# Fitting a two-helix minibinder to a RidA family protein

A histidine projects from a helix at the centre of this site on a RidA family protein. Glutamates and hydrophobic residues share its helix, with a loop to one side and another helix to the other.

Target sequence: MAKQIIKTEQAPKAIGPYSQAVKVDNLLFISGQIPVHPTTNSIPITIEEQTHQVMINIEAILLEAQLNWDNVIKSTIYLTDMNDFTKVNDIYASYFSSFYPARECVQVVALPKNVSVEISVIASEEK

Starting binder, 65 residues long: SSEELIEEIEELIEEIVNGILIVEMLIKRMKRFGASENMVKQIRELVEEVKERAEELEELLKKLS

Every structure and binding outcome here is computed rather than measured.

At the start, the binder's first helix runs from the target loop, H37 to T46, past the central histidine, H52, to the target's E59 and L63. Its second helix returns past the target's S94 and I91 toward E48 and E49. Each trial makes one or more swaps in the binder, starting from the best design so far and being compared with it.

## The loop and the acidic patch beside it

Problem: What does L21F, an aromatic swap in the first helix, do?

Solution: It comes out far ahead in the prediction and is kept. The leucine rests against the target's H37 alone, while phenylalanine also reaches P38 and Q53. Binder neighbours I22 and M25 give up their contact with target Q53, which suggests that the flat ring takes over this surface and covers it better.

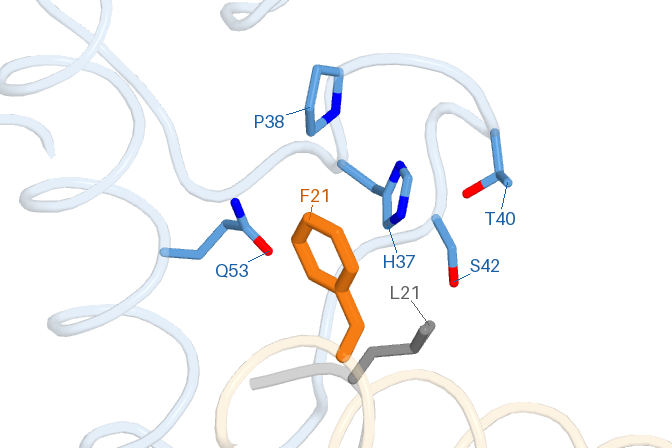
L21F is shown with the old side chain in gray, the new one in orange, and target residues including H37, P38 and Q53 in blue. In every panel, a dashed line is a polar contact in that particular model; the text goes by what most predictions agree on, which may be fewer bonds.

Problem: How does E49M fare in the second helix?

Solution: The prediction puts it ahead, so it is carried forward. The binder's glutamate only grazes target T46, whereas methionine lies against target E48. The likely benefit is that a flexible, neutral chain replaces a negative charge beside the target's acidic E48 and E49.

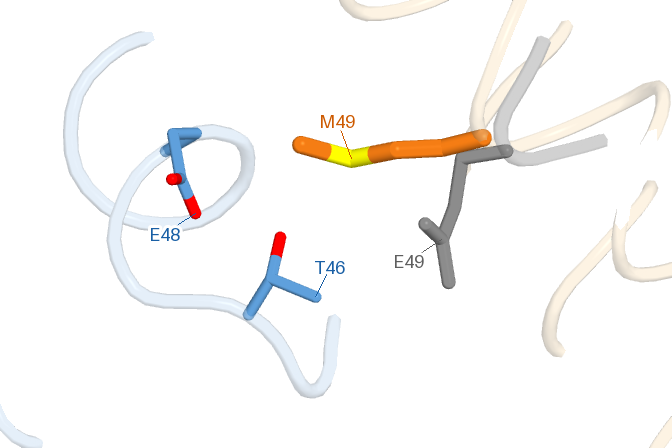
E49M is shown with target residues T46 and E48.

Problem: What happens with N18W in the first helix?

Solution: It falls far behind in the prediction, and the binder keeps N18. Asparagine hydrogen-bonds to target S42 and sits against P44. Tryptophan touches more of the target, adding H37, I43 and Q53, but both this position and binder E14 lose their hydrogen bonds to S42. A small polar fit seems to matter more here than broad contact.

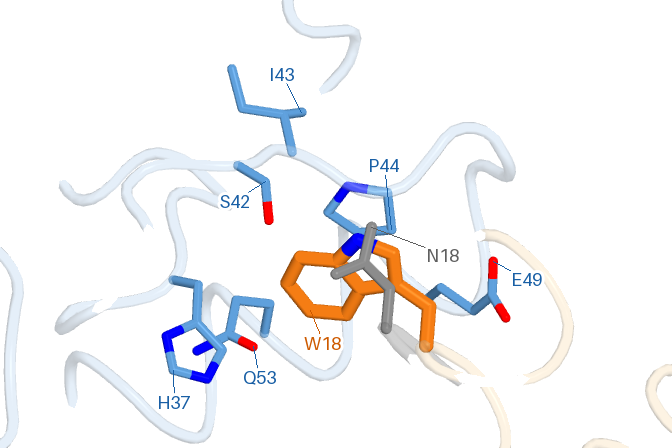
N18W is shown among target residues H37, S42, I43, P44 and Q53.

## The rims of the interface

Problem: What comes of F33A/N38R, on either side of the turn between the binder's helices?

Solution: The pair comes out about level in the prediction and is not adopted. Alanine gives up the phenylalanine's faint contact with target E59 and L63. Arginine stays against target S94 and adds hydrogen bonds to Y100 and the backbone of A93. The swaps may each matter little, or their effects may cancel.

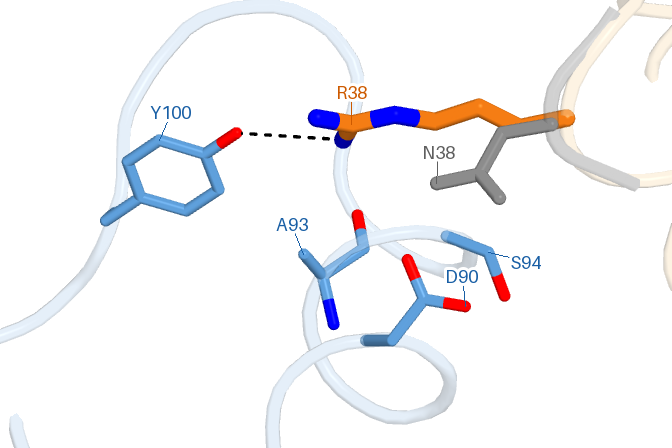
N38R is shown with target residues D90, A93, S94 and Y100.

Problem: How does the design respond to N18D/F33L/R53L?

Solution: It lands far behind in the prediction and is dropped. No reliable bound arrangement emerges, so the new contacts are unknown. Binder N18 otherwise bonds to target S42, F33 makes only light contact, and R53 forms a salt bridge with target E49. Adding an acid and removing a base near an acidic surface is plausibly costly, though no swap can be singled out.

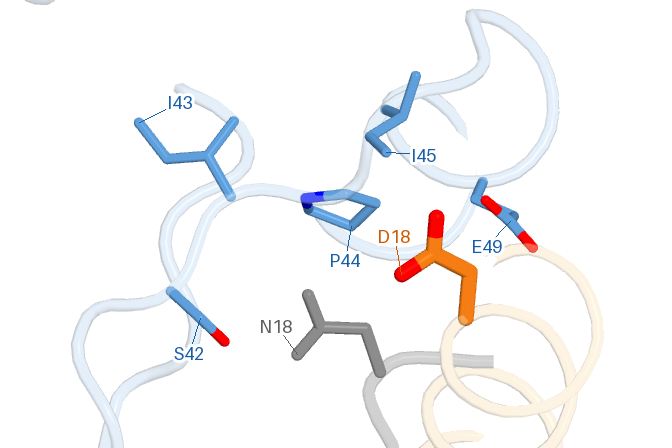
N18D is shown with target residues S42, I43, P44, I45 and E49.

Problem: Where does E15L, in the first helix, leave the design?

Solution: It comes out behind in the prediction and is not kept. Both side chains lie against target I45, which might seem a natural partner for leucine. However, binder E14 loses its hydrogen bond to target S42, and binder M39 and M49 lose contacts too. Leucine may shift the helices without adding a useful contact of its own.

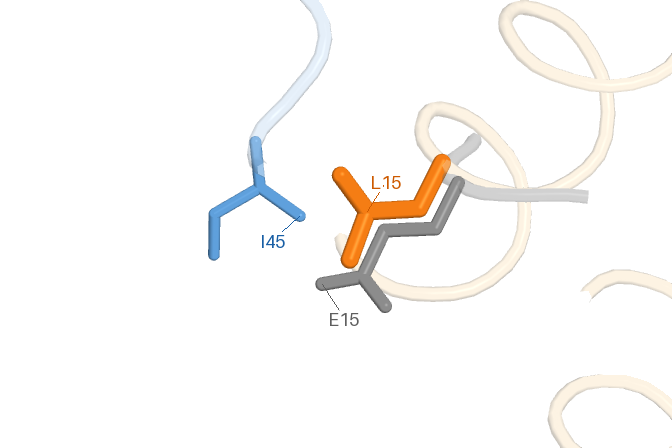
E15L is shown beside target residue I45.

Problem: What about E15Q/N38K, with one swap in each helix?

Solution: This pair moves ahead in the prediction, and both swaps are kept. Where glutamate only rests on target I45, glutamine also touches P44 and hydrogen-bonds to the backbone of I43 and I45. Its amide can donate as well as accept hydrogen bonds, which suits an exposed loop backbone. Lysine retains contact with target S94 and adds a bond to the backbone of D90. Either swap, or both, could account for the gain.

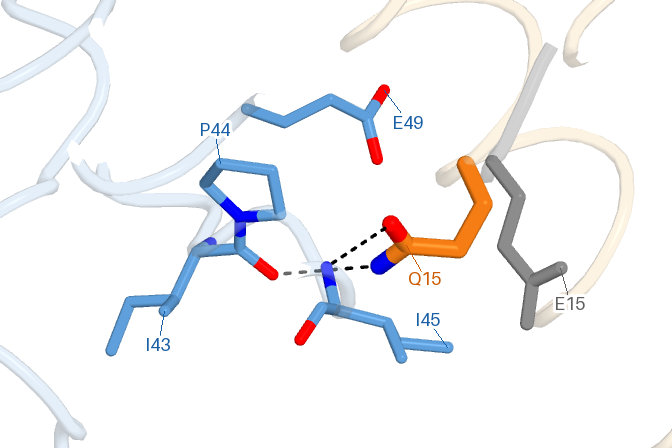
E15Q is shown with target residues I43, P44, I45 and E49.

## The face of the first helix

Problem: What is the effect of F21W/M25D, one helical turn apart?

Solution: The prediction places it far behind, and neither swap stays. Tryptophan keeps target H37 and reaches T40, but abandons P38 and Q53. Aspartate only brushes target I56, where methionine had rested, and binder Q15 loses part of its hold on the loop. An oversized ring, a charge beside a hydrophobic residue, or both may be responsible.

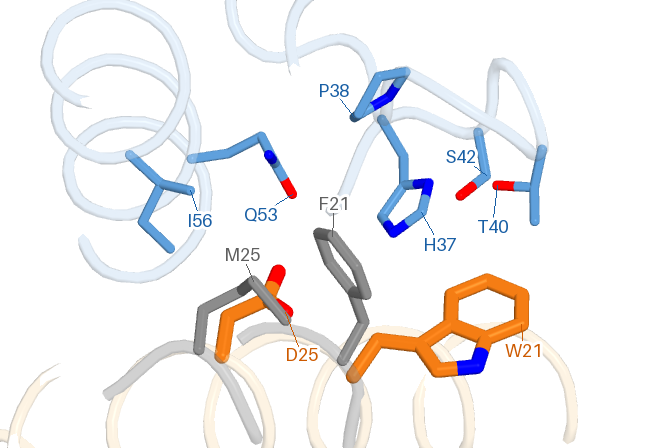
F21W/M25D is shown with target residues H37, P38, T40, Q53 and I56.

Problem: How does I22R/R32W/R53Q compare?

Solution: It ends up far behind in the prediction and is discarded, with no dependable placement on the target. Binder I22 normally nestles among target E49, H52 and I56, where a long, charged arginine may be hard to fit. The trial also removes binder R53's salt bridge and replaces R32, which skims target L63, so the cause remains uncertain.

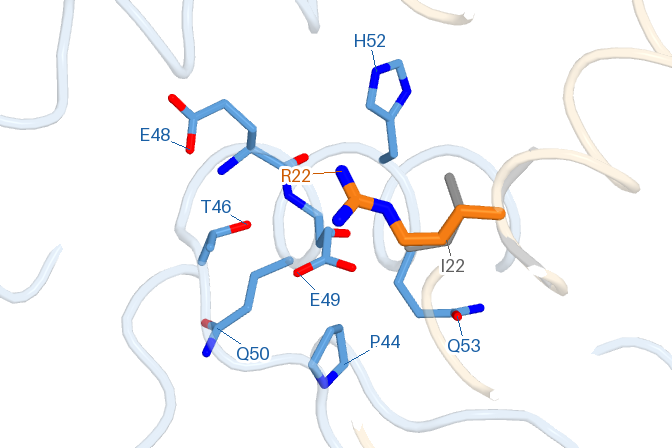
I22R is laid onto the earlier design's pose, with target residues including P44, E49, H52 and Q53.

Problem: What does shortening a side chain with M25A do?

Solution: The result is roughly even in the prediction, and the best design so far keeps M25. Alanine still touches target I56, and no other contacts change. Methionine's extra length appears to contribute little here.

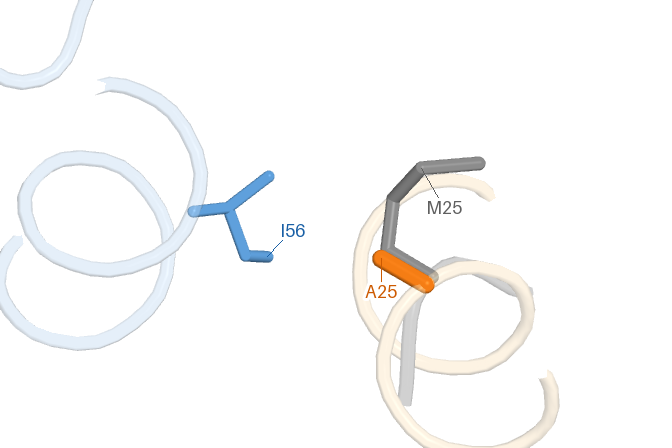
M25A is shown beside target residue I56.

Problem: What follows from L26Y/F33M?

Solution: The variant comes out behind in the prediction and is set aside. Tyrosine keeps leucine's contact with target H52, adds Y95 and hydrogen-bonds to S94. Meanwhile, binder K38 loses its hold on target D90 and S94, and binder Q42 loses its bond to S94. Methionine, like the phenylalanine before it, hardly meets the target. The tyrosine may displace the second helix's contacts, though it is not tested alone.

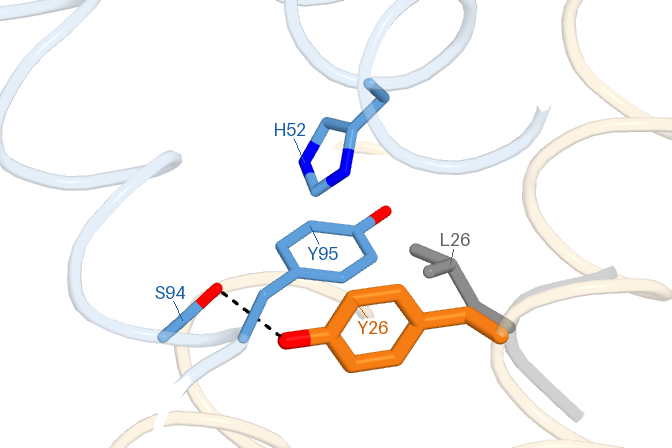
L26Y is shown with target residues H52, S94 and Y95.

Problem: How does Q15F/F21I/R29P turn out?

Solution: Far behind in the prediction, it yields no trustworthy complex and is dropped. The swaps remove the amide that bonds to the target loop, the ring against target H37 and P38, and the salt bridge to target E59. Proline also tends to disrupt a helix. Any of these could contribute.

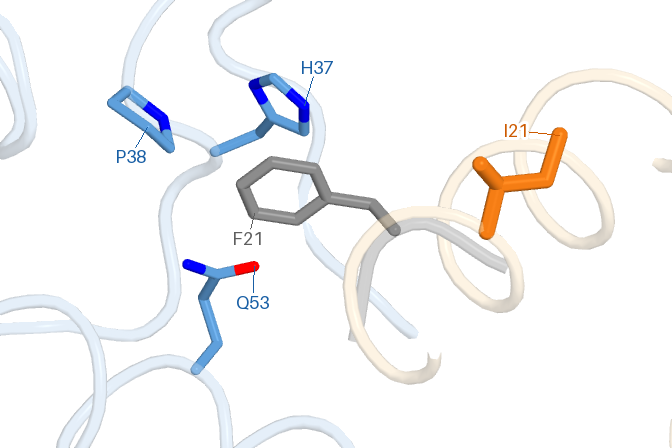
F21I is laid onto the earlier design's pose, with target residues H37, P38 and Q53.

Problem: And what of Q15L/F21L/R53T?

Solution: This also comes out far behind in the prediction and is not kept. Its placement is too uncertain to give new contacts. Leucine has already proved the less favored choice at binder positions 15 and 21, and threonine cannot replace arginine's salt bridge to target E49, so several losses probably add up.

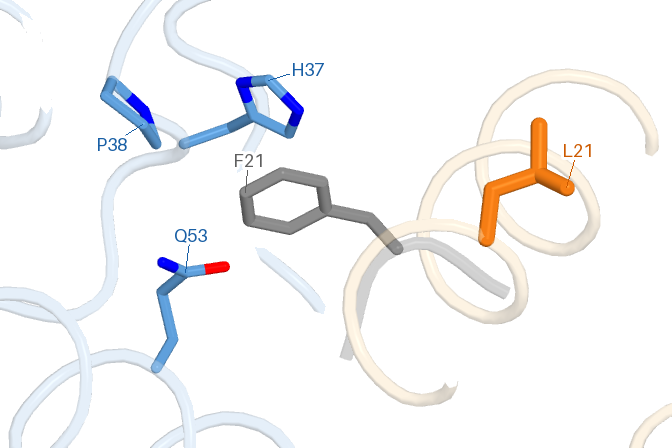
F21L is overlaid on the earlier design's pose, beside target residues H37, P38 and Q53.

## The second helix and its neighbours

Problem: What does an aromatic side chain do in M49Y?

Solution: It falls behind in the prediction, so methionine stays. Tyrosine keeps methionine's contact with target T46 and adds target E49, but binder Q15 loses its backbone hydrogen bonds and its contact with target P44. The rigid ring may nudge the first helix away from the loop.

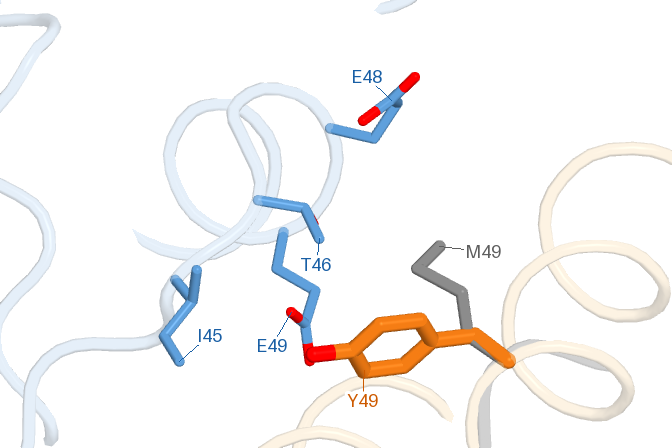
M49Y is shown with target residues I45, T46, E48 and E49.

Problem: Where does K38R/Q42L stand?

Solution: It draws about level in the prediction and is not carried forward. Arginine keeps lysine's contacts, adds a salt bridge to target D90 and touches A93. Leucine stays against target H52 but cannot make glutamine's hydrogen bond to S94. The gain and the loss may offset each other.

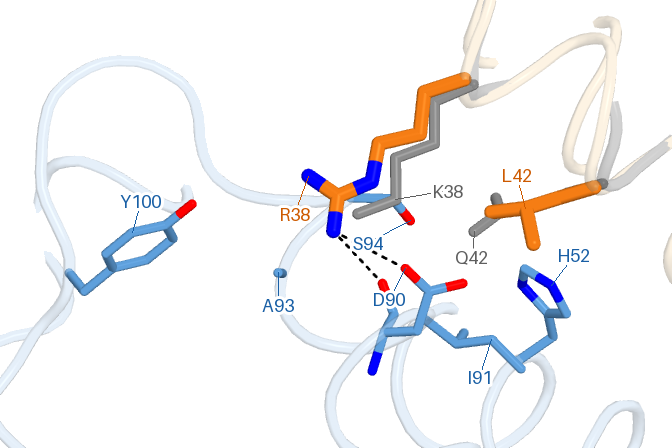
K38R/Q42L is shown with target residues including H52, D90, A93 and S94.

Problem: What results from E14D/R29D/M49Q?

Solution: The prediction leaves it far behind, and all three swaps are dropped. The shorter binder D14 loses the bond to target S42, while binder D29 puts a negative charge beside target E59 in place of a salt bridge. Glutamine hydrogen-bonds to target T46, where methionine had rested. Charge repulsion is a plausible cause, but it is not isolated.

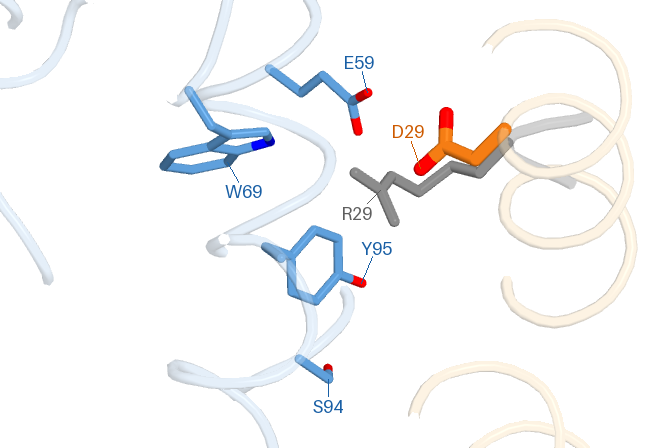
R29D is shown with target residues E59, W69, S94 and Y95.

Problem: How does M25Y/Q42H/E56K fare?

Solution: It comes out ahead in the prediction, and all three swaps join the best design so far. Tyrosine stays on target I56 and adds a hydrogen bond to E59. Histidine keeps target H52 and trades glutamine's bond to S94 for contact with D90 and I91, while binder K38 gains a salt bridge to D90. Binder position 56 makes no lasting contact before or after, though lysine might complement the site's negative charge from a distance. The credit belongs to the set.

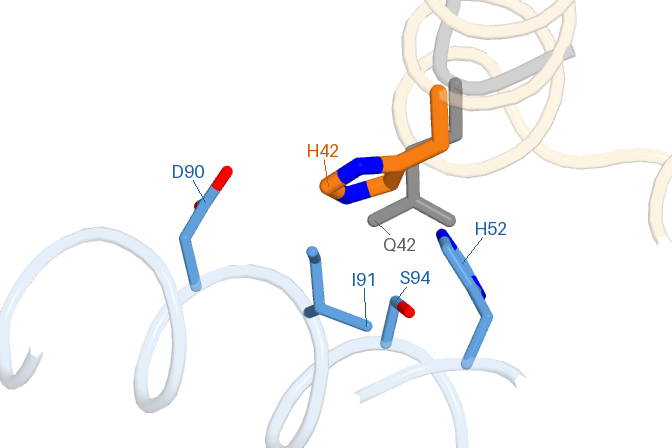
Q42H is shown with target residues H52, D90, I91 and S94.

Problem: What does Y25E/K38R/R53N do?

Solution: It comes out behind in the prediction and is not adopted. Glutamate still touches target I56 but loses tyrosine's bond to E59. Arginine exchanges lysine's salt bridge with target D90 for a bond to the backbone of A93, and asparagine loses the bridge to target E49. Together, the swaps probably leave the target's acids less well matched.

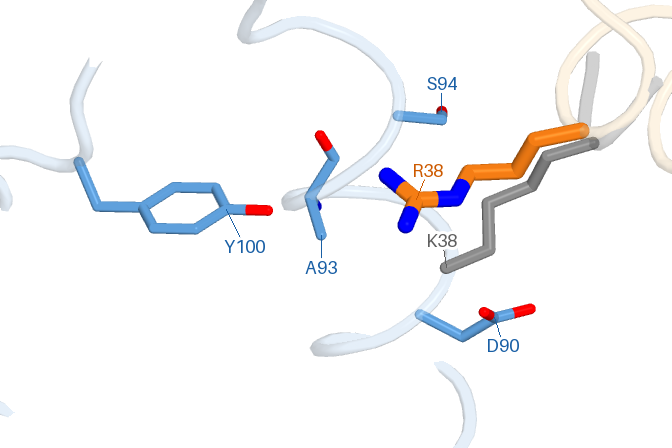
K38R is shown with target residues D90, A93, S94 and Y100.

## The interface as a whole

The best design overall carries E15Q/L21F/M25Y/N38K/Q42H/E49M/E56K. It comes out far ahead of the start in the prediction, with a confidently modelled interface.

Final sequence: SSEELIEEIEELIEQIVNGIFIVEYLIKRMKRFGASEKMVKHIRELVEMVKERAEKLEELLKKLS

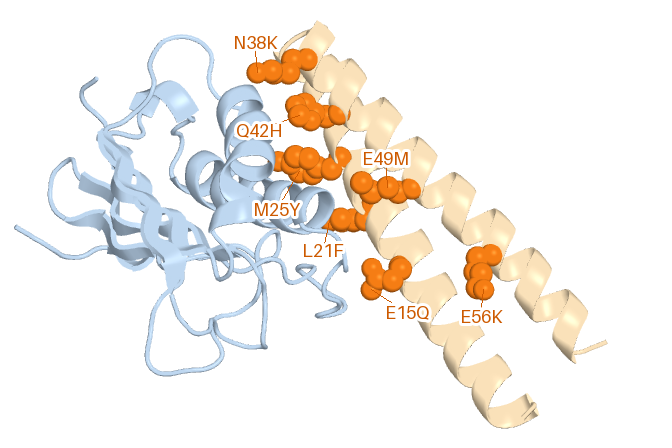
The final complex is shown with the target in pale blue, the binder in pale orange, and side chains that differ from the start as orange spheres.

Along the target loop, the predictions favor phenylalanine at binder position 21, against target H37, P38 and Q53. Beside it they favor hydrogen-bonding side chains: binder E14 and N18 for target S42, and binder Q15 for the loop backbone. At the centre, the binder's hydrophobic I22 and L26 cover target H52, with binder H42 alongside. Binder position 25 tolerates alanine, although tyrosine there can reach target E59.

Around the target's acids, the predictions favor positive or neutral partners. Binder R29, K38 and R53 pair with target E59, D90 and E49 respectively, and flexible methionine suits binder position 49. Of the retained swaps, only L21F and E49M are tested alone, so the rest are supported as groups.

The predictions argue against tryptophan at binder position 18, leucine at 15 and tyrosine at 49. With less certainty, since the swaps come in groups, they also disfavor acids at binder positions 18, 25 and 29, arginine at 22, proline within the first helix and the loss of R53. Overall, they favor added contact where it leaves the surrounding hydrogen bonds and salt bridges largely intact.